# Side-chain edits to a minibinder against a rodent UDP-glucuronosyltransferase

A tryptophan near the start of the target sequence marked one end of the site, which ran across nonpolar side chains and exposed loop backbone. The target was a rodent UDP-glucuronosyltransferase, possibly a single domain of it, and the binder was a 64-residue pair of helices joined by a loop. All structures and effects described here were predicted by a model, and none was checked by experiment.

Target sequence: MGKVDIWLIRTYWDVEFPRPMLPNFDFVGGLHCKPARPLPKEMEDFVQSSEENGVVVFSLGSMISNMTEERANMIASAFAQIPQKVVWRYDGKKPDTLGPNTQLYKWIPQNDLLGHPKTKAFITHGGTNGIYEAIYHGIPMVGIPLFADQYDNIVHMQAKGAAVRVDFTTMSSTDLLNALKTVIDDPS

Starting binder sequence: SSEEEEIKREILEELEEMLEMLERMYRRLKRKAKEGGFGKYRRRYAEILEEQMRRVRRMIRALR

Predicted structure:
């Protein structure tokens, strides 16, 4: 029996016997959550400078090129208003409204940041790997879905009281700020 | 029937790997809950993981 025959039989079985899911049925097969490793020294120094306030990690995945200067300025303005430090995965023009508490990085060790003791919240587009990492490390989420299965993922987490959702296209600086306050300041 | 048995074994192996991953995540959350912080969200995450583990266990039993 060839691989094609097995694949066709497997597909039929998956329809007849649906698997349980965290946000996305295909997600579980590729997830490798791991304990956090040490951060690069410069990043560790920045994270430690947050002292008791802690850090917010922000990543919308690889689609940063779709963000306008206006939207980046709106987001940076919200970040400038919180006492936490912000680690922002971003590869565009530095926003004019960027505060001293926000550091831009073209690349971040996301799993290691989410497992860092200083991390207070994760703002994510709702990719399945990031959601599992947040669950694994016990980090509250603000979801800003952009496309594909991200919207369904975040809506499902929101319905379970496990994330706050913000609409990328309509959110204001105030909306993002309020979402952050909700996940960081909300008492257990 | 031989093809059906092979497919069931493959699916069972995937479910057992999935269960192991979910159990690791659950144990980590319970340990962190003892350390304090993120109580509400960690509790919600643990509830989600418990539900998923129950579903996976039911599917494993159904295949055996």
């Amino acid at each position: 029996m060839g691989k094609v025959d097995i694949w066709l039989i497997r597909t039929y079985w998956d329809v007849e016997f649906p698997r349980p899911m965290l946000p996305n049925f295909d997600f579980v097969g590729g997830l490798h959550c791991k304990p956090a490793r040490p951060l690069p020294k410069e990043m560790e120094d920045f994270v430690q400078s947050s002292e008791e306030n802690g850090v917010v990690v922000f990543s919308l995945g690889s689609m940063i090129s779709n963000m306008t200067e206006e939207r980046a300025n709106m987001i940076a303005s919200a970040f400038a208003q919180i006492p936490q430090k912000v680690v922002w995965r971003y590869d565009g023009k530095k926003p004019d409204t960027l505060g001293p508490n926000t550091q831009l990085y073209k690349w971040i060790p996301q799993n290691d940041l989410l497992g860092h003791p200083k991390t207070k919240a994760f703002i994510t587009h709702g990719g399945t790997n990031g959601i599992y990492e947040a669950i694994y490390h016990g980090i509250p989420m603000v979801g800003i879905p952009l496309f594909a299965d991200q919207y369904d993922n975040i809506v499902h987490m929101q319905a379970k009281g496990a994330a706050v959702r913000v609409d990328f296209t309509t959110m204001s600086s105030t909306d993002l700020l309020n979402a952050l306050k909700t996940v960081i300041d909300d008492p257990s | 029937s031989s093809e059906e048995e092979e497919i069931k074994r493959e699916i069972l192996e995937e479910l057992e790997e999935m269960l192991e991953m979910l159990e690791r995540m659950y144990r980590r959350l319970k340990r962190k809950a003892k350390e304090g912080g993120f109580g509400k969200y960690r509790r919600r995450y643990a509830e989600i993981l418990e539900e998923q583990m129950r579903r996976v266990r039911r599917m494993i039993r159904a295949l055996r």

Initially, the binder's first helix ran from target Trp13 to target Tyr136 and His137, while its second ran from target Asp186 past Ala162 to Phe17. Each design was made from, and compared with, the best binder so far, called the template.

(1) Editing Gly39 to Ala, Tyr45 to Arg and Ile48 to Glu made binding far less likely, by the model. Binder Tyr45 had lain among target Ile135, Met141, Met157 and Ala162 and hydrogen-bonded to the Ile139 backbone, while binder Ile48 had met target Met157 and Lys160. The variant could not be placed reliably. Introducing charges into this largely nonpolar patch was a plausible cause, although the loop edit may have contributed.

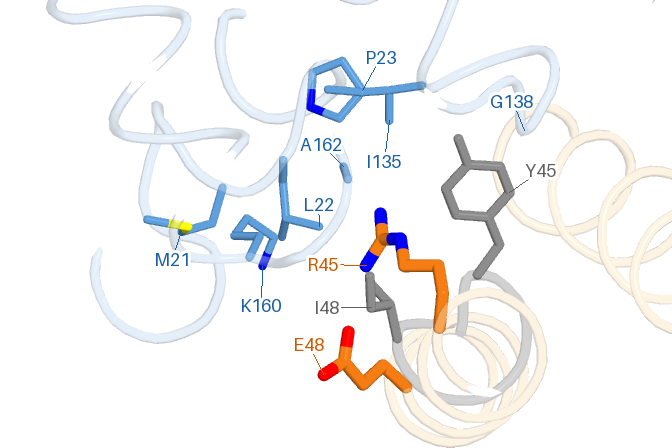
Tyr45 to Arg and Ile48 to Glu, with old side chains in gray, new ones in orange and target residues, including Ile135, Lys160 and Ala162, in blue. Dashes in these pictures mark polar contacts in a single prediction; only those that persist from model to model count as bonds in the text.

(2) Computed binding was essentially unchanged by Met21 to Phe, Ile48 to Val and Leu49 to Met. Binder Phe21 reached target Gly30 and Cys33 as well as Leu31, Val48 retained target Met157 and Lys160, and Met49 added target Tyr132 to Ile135. Binder Met18 lost target Val28. These positions apparently tolerated other nonpolar shapes, but the wider contact brought no advantage, and the template was kept.

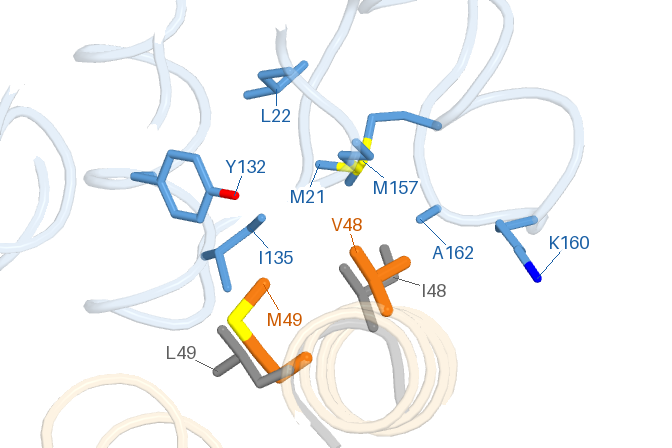
Ile48 to Val and Leu49 to Met beside target Tyr132, Ile135, Met157 and Lys160.

(3) The combination of Leu29 to Phe, Arg44 to Asn and Val56 to Ile was strongly disfavored by the calculation. Phe29 lay against target Ile135, Tyr136 and Gly138, and Asn44 exchanged contact with target Ala162 for hydrogen bonds to the Lys160 and Gly161 backbone. However, the binder shifted, with position 56 leaving target Pro20 and binder Phe38 leaving target Lys120 and Pro140. The local gains may have come at the expense of overall fit.

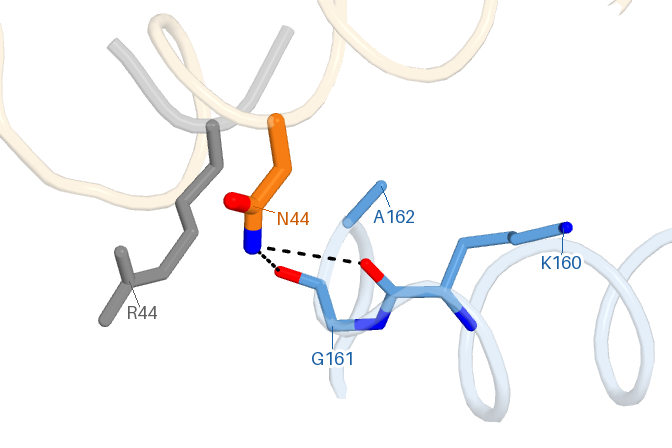
Arg44 to Asn beside target Lys160, Gly161 and Ala162.

(4) With Leu29 to Ala, Arg42 to Tyr and Leu49 to Ile, the modelled interaction became much weaker. In the template, Arg42 had hydrogen-bonded to the backbone of target Gly138, Leu49 had rested on target Ile135, and Leu29 had grazed both target residues. No dependable arrangement emerged for the variant. Arginine is well suited to donating hydrogen bonds to backbone carbonyls, so its loss was one possible cause.

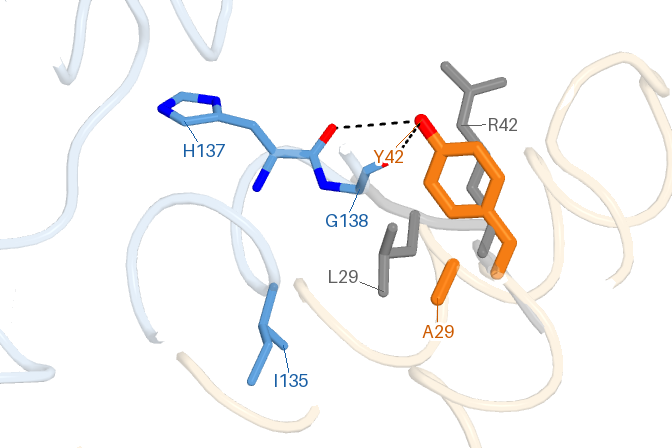
Arg42 to Tyr and Leu29 to Ala near target Ile135, His137 and Gly138.

(5) A design carrying Lys8 to Pro, Met25 to Lys and Arg42 to Ser was predicted to bind far more weakly. Lys8 had touched target Trp13, and Met25 had nestled against target Tyr132, Ile135 and Tyr136. The model found no convincing complex. Each edit was a potential liability: proline disrupts helices, lysine brought charge to a nonpolar contact, and serine was probably too short to reach target Gly138.

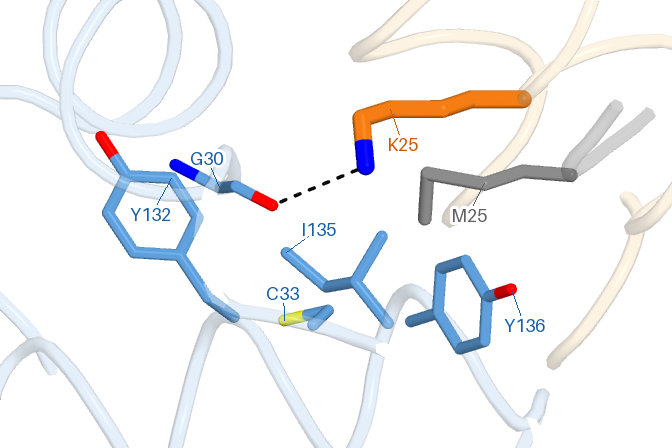
Met25 to Lys among target Tyr132, Ile135 and Tyr136.

(6) Computed binding went down after Leu29 to Met, Tyr41 to Ile and Arg42 to Ser. Ile41 kept the tyrosine's contacts with target Pro140 and Ala162 but missed Val183. Ser42 lost the hydrogen bond to target Gly138, and although Met29 touched that glycine, the binder moved. The shorter side chains early in the second helix seemed to anchor it less well.

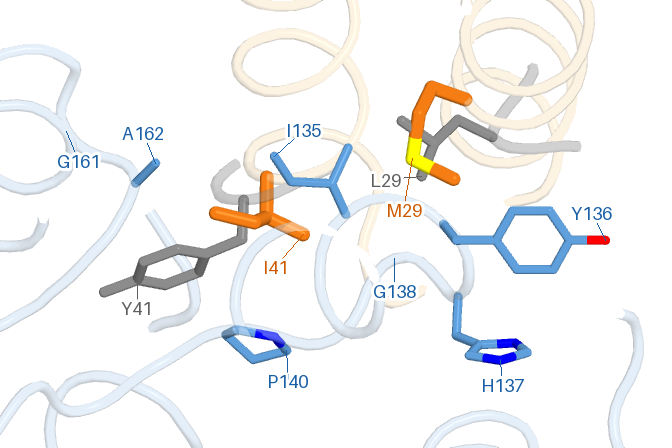
Tyr41 to Ile and Leu29 to Met near target Gly138, Pro140 and Ala162.

(7) With Arg28 to His, Gly39 to Asn and Arg55 to Met, the modelled interaction became stronger. His28 stayed against target Tyr136 without the former backbone hydrogen bond, Asn39 in the loop met target Pro187, and Met55 left target Pro20. Elsewhere, binder Arg24 and Lys32 gained hydrogen bonds to the backbone of target Cys33 and Gly115, respectively, while some first-helix packing was lost. The benefit may therefore have been partly indirect, and no single edit could be credited. This design became the template.

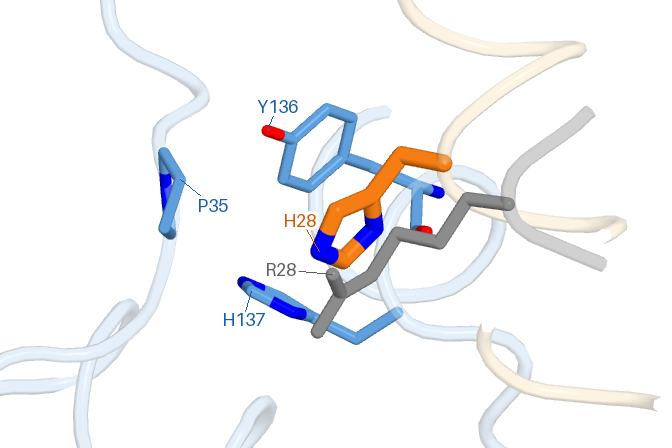
Arg28 to His beside target Pro35, Tyr136 and His137.

(8) Editing Arg44 to Asp and Tyr45 to Asp sharply lowered computed binding. Arg44 had lain over target Gly161 and Ala162, next to the pocket that held binder Tyr45, and the variant had no reliable placement. A short carboxylate probably could neither fill that pocket nor offset the cost of shedding water there.

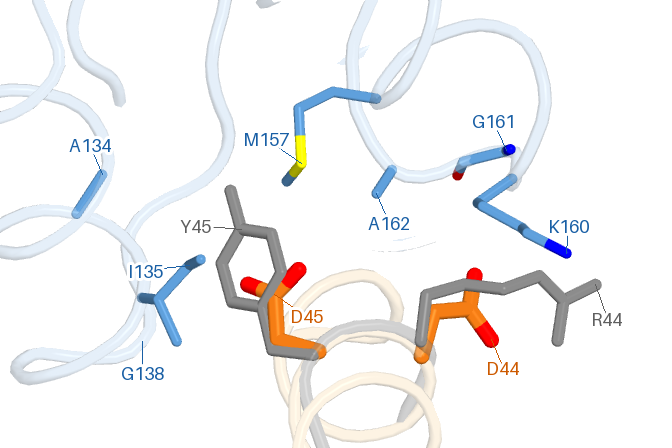
Tyr45 to Asp and Arg44 to Asp, laid onto the template's pose, near target Ile135, Met157, Gly161 and Ala162.

(9) The design with Leu29 to Lys and Arg44 to Gln was much less likely to bind, by the model. Gln44 preserved contact with target Gly161 and Ala162, but Lys29 lost the leucine's light touch on target Ile135, Tyr136 and Gly138. The binder shifted, and its Arg24 and Lys32 gave up their backbone hydrogen bonds. Leu29 may have helped to seat the helices despite its marginal contact.

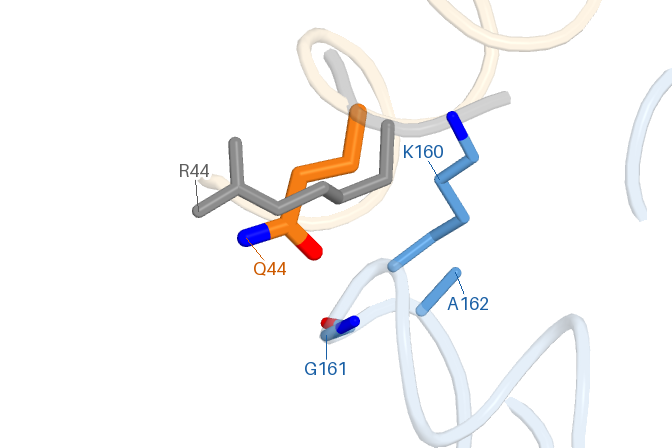
Arg44 to Gln beside target Lys160, Gly161 and Ala162.

(10) Tyr41 to Glu together with Tyr45 to Phe greatly weakened the modelled interaction. No trustworthy complex was obtained. Glutamate replaced a ring that had covered nonpolar target Pro140, Ala162 and Val183, and phenylalanine lacked the hydroxyl that presumably bonded to the backbone of target Ile139. Because the edits came together, the value of that hydroxyl alone remained unknown.

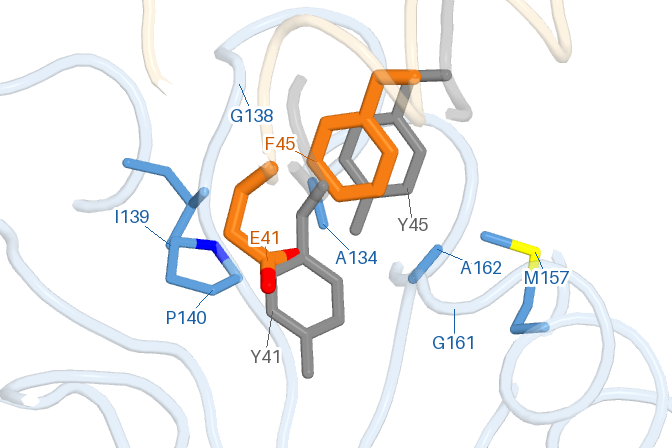
Tyr45 to Phe and Tyr41 to Glu near target Ile139, Pro140, Met157 and Ala162.

(11) The calculation strongly disfavored Tyr45 to Ile, Leu49 to Phe and Val56 to Tyr. Tyr45 and Leu49 had both contacted target Ile135, whereas Val56 had no persistent partner in this template. The variant's position was uncertain. Isoleucine offered neither the reach nor the hydrogen bond of tyrosine, and the new rings farther along the helix apparently did not compensate.

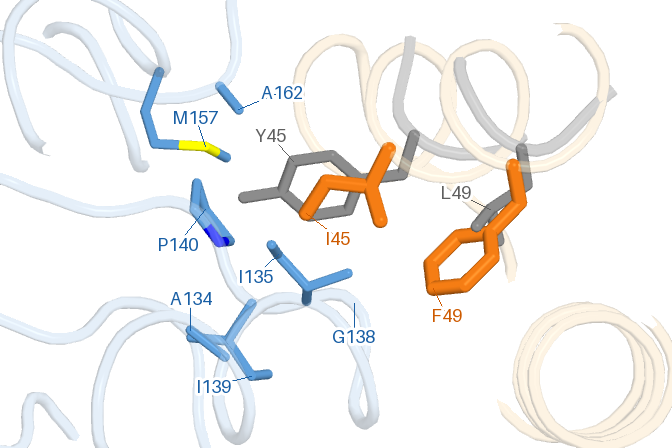
Tyr45 to Ile and Leu49 to Phe near target Ile135, Ile139 and Met157.

(12) Editing Gln52 to Lys and Leu63 to Glu left computed binding about the same. Position 52 traded contact with target Leu22 for a glancing one with target Met21, and position 63 had no lasting contact before or after. Charge seemed acceptable at these peripheral positions, but the edits were not carried forward.

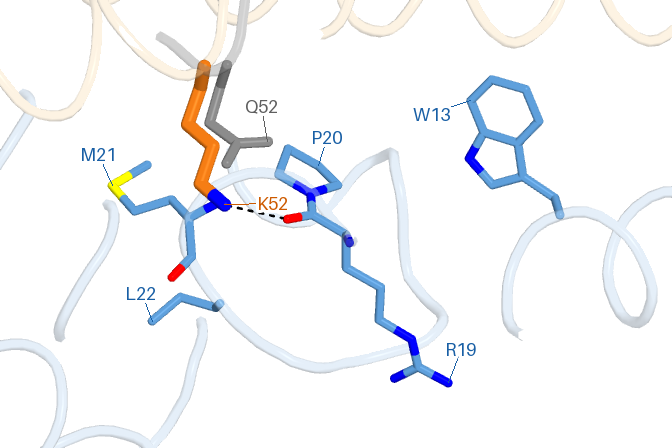
Gln52 to Lys near target Pro20, Met21 and Leu22.

(13) A design carrying Asn39 to Asp and Ile48 to Val was predicted to bind more weakly. Asp39 lost target Pro187, Val48 touched target Leu22 in place of Met157, and binder Lys32 lost its bond to target Gly115. Valine had been tolerated alongside other edits in design 2, which pointed tentatively to the aspartate, perhaps repelled by target Asp186.

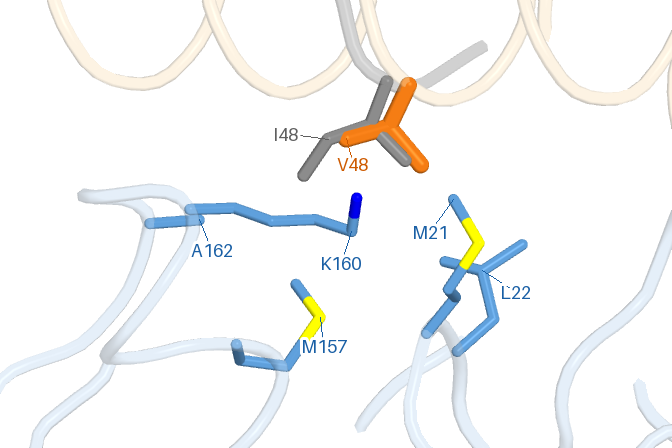
Ile48 to Val among target Leu22, Met157 and Lys160.

(14) Computed binding fell steeply with Asn39 to Val and Tyr45 to Trp. The replaced residues had engaged target Pro187 and the pocket around target Ile139, and the model could not settle the variant on the surface. Tryptophan may have been too bulky, or its hydrogen-bond donor poorly placed, although the loop edit could also have mattered.

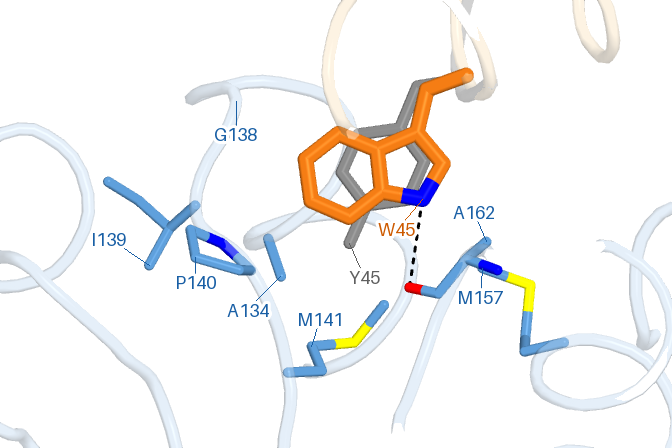
Tyr45 to Trp among target Ile139, Met141, Met157 and Ala162.

(15) Lys40 to Arg combined with Arg44 to Asp made the modelled interaction much weaker. Arg40 kept the salt bridge to target Asp186 and bonded to the target backbone at Gly161, while the bond to target Pro187 disappeared. Asp44 retained only target Ala162. These modest changes did not explain the size of the loss.

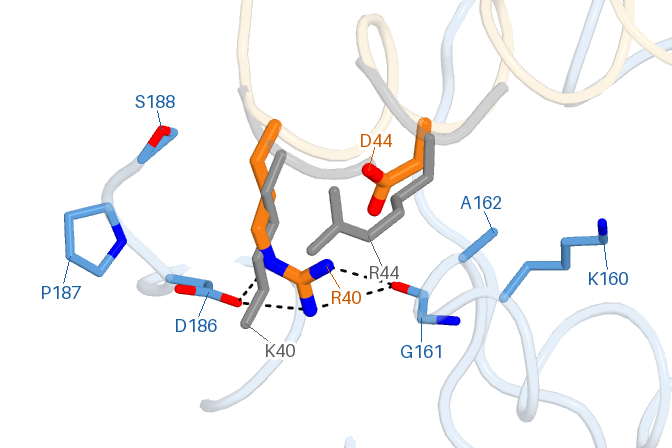
Lys40 to Arg and Arg44 to Asp near target Gly161, Ala162, Asp186 and Pro187.

(16) After Arg42 to Glu, Leu49 to Gln and Leu63 to Tyr, binding was far less likely, by the model. Glu42 still touched target Gly138 but no longer bonded to its backbone, as expected of a carboxylate with no hydrogen to donate. Gln49 set a polar amide against target Ile135. Either change could have outweighed the new contact between Tyr63 and target Phe17.

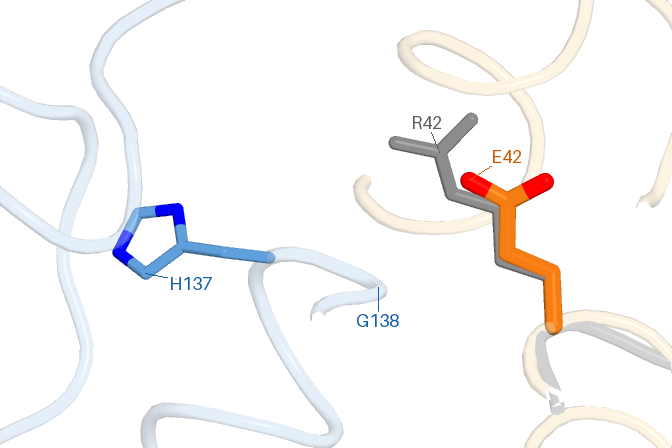
Arg42 to Glu beside target His137 and Gly138.

(17) The pairing of Glu14 to Asp and Met25 to Trp was disfavored by the calculation. Position 14 only brushed target Phe27 in either form. Trp25 reached target Gly30 and Cys33 but lost Ile135, and binder Arg24 lost its bond to target Cys33. The rigid indole probably fitted this surface less well than flexible methionine.

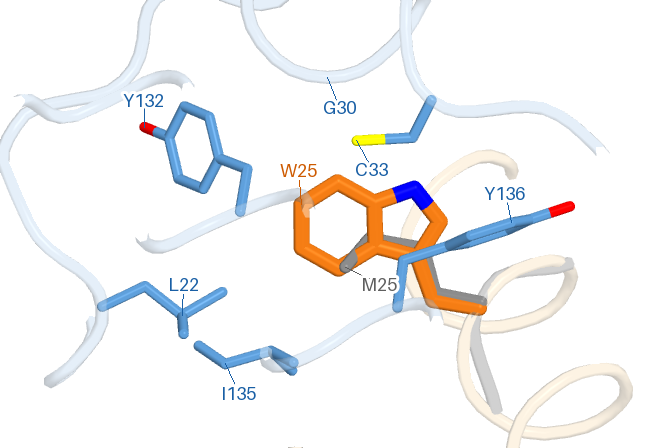
Met25 to Trp among target Gly30, Cys33, Tyr132, Ile135 and Tyr136.

(18) A design carrying Glu3 to Met and Arg44 to Ala was predicted to bind more tightly. Position 3 had no stable target contact in either form, and Ala44 kept target Ala162 while releasing Gly161. Binder Tyr45 now also reached target Ala134, and binder Glu51 formed a salt bridge with target Lys160. A small, nonpolar, helix-favoring residue may have seated the helix better than Asn, Asp or Gln had, although its effect was not isolated. Both edits were retained.

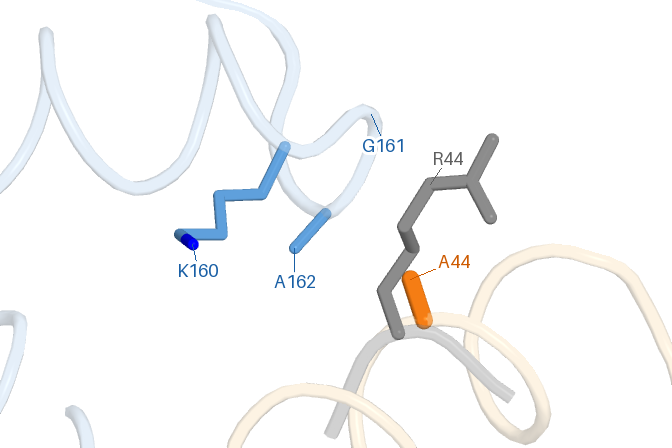
Arg44 to Ala beside target Lys160, Gly161 and Ala162.

Design 18 was the best overall by the calculation, differing from the start by Glu3 to Met, Arg28 to His, Gly39 to Asn, Arg44 to Ala and Arg55 to Met.

Final binder sequence: SSMEEEIKREILEELEEMLEMLERMYRHLKRKAKEGGFNKYRRAYAEILEEQMRMVRRMIRALR

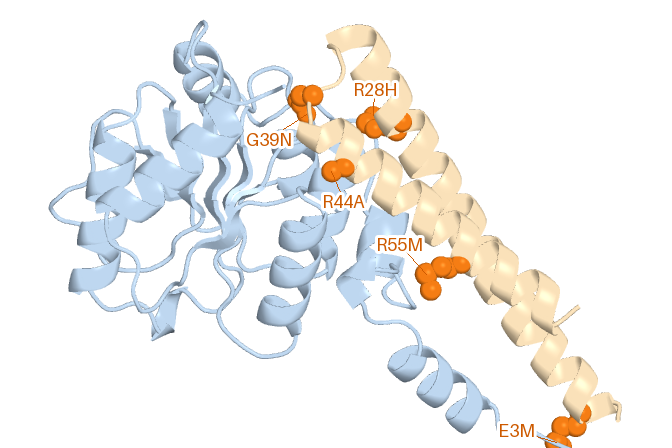
The whole final complex, with the target in pale blue, the binder in pale orange and side chains that differ from the start as orange spheres.

The predictions favored a binder that combined nonpolar packing with hydrogen bonds to the target's exposed backbone. At the center, binder Tyr45 filled the pocket lined by target Ile135, Met141, Met157 and Ala162 and bonded to Ile139. Around it, the preferred binder residues were an aromatic Tyr41 over target Pro140, a long donor, Arg42, at target Gly138, and a flexible Met25 against target Tyr132 and Tyr136. Medium-sized nonpolar side chains suited binder positions 29, 48 and 49, with alanine at 44 and asparagine at 39 in the best design. At the rim, binder Lys40 and Glu51 paired with target Asp186 and Lys160.

The calculation disfavored every design that replaced binder Tyr45, Arg42 or Leu29, as well as those with charge at positions 25, 41 or 48, aspartate at 39 or 44, or tryptophan at 25. It tolerated charge at peripheral positions 52 and 63. Because every design combined edits, these preferences for individual positions remained inferences.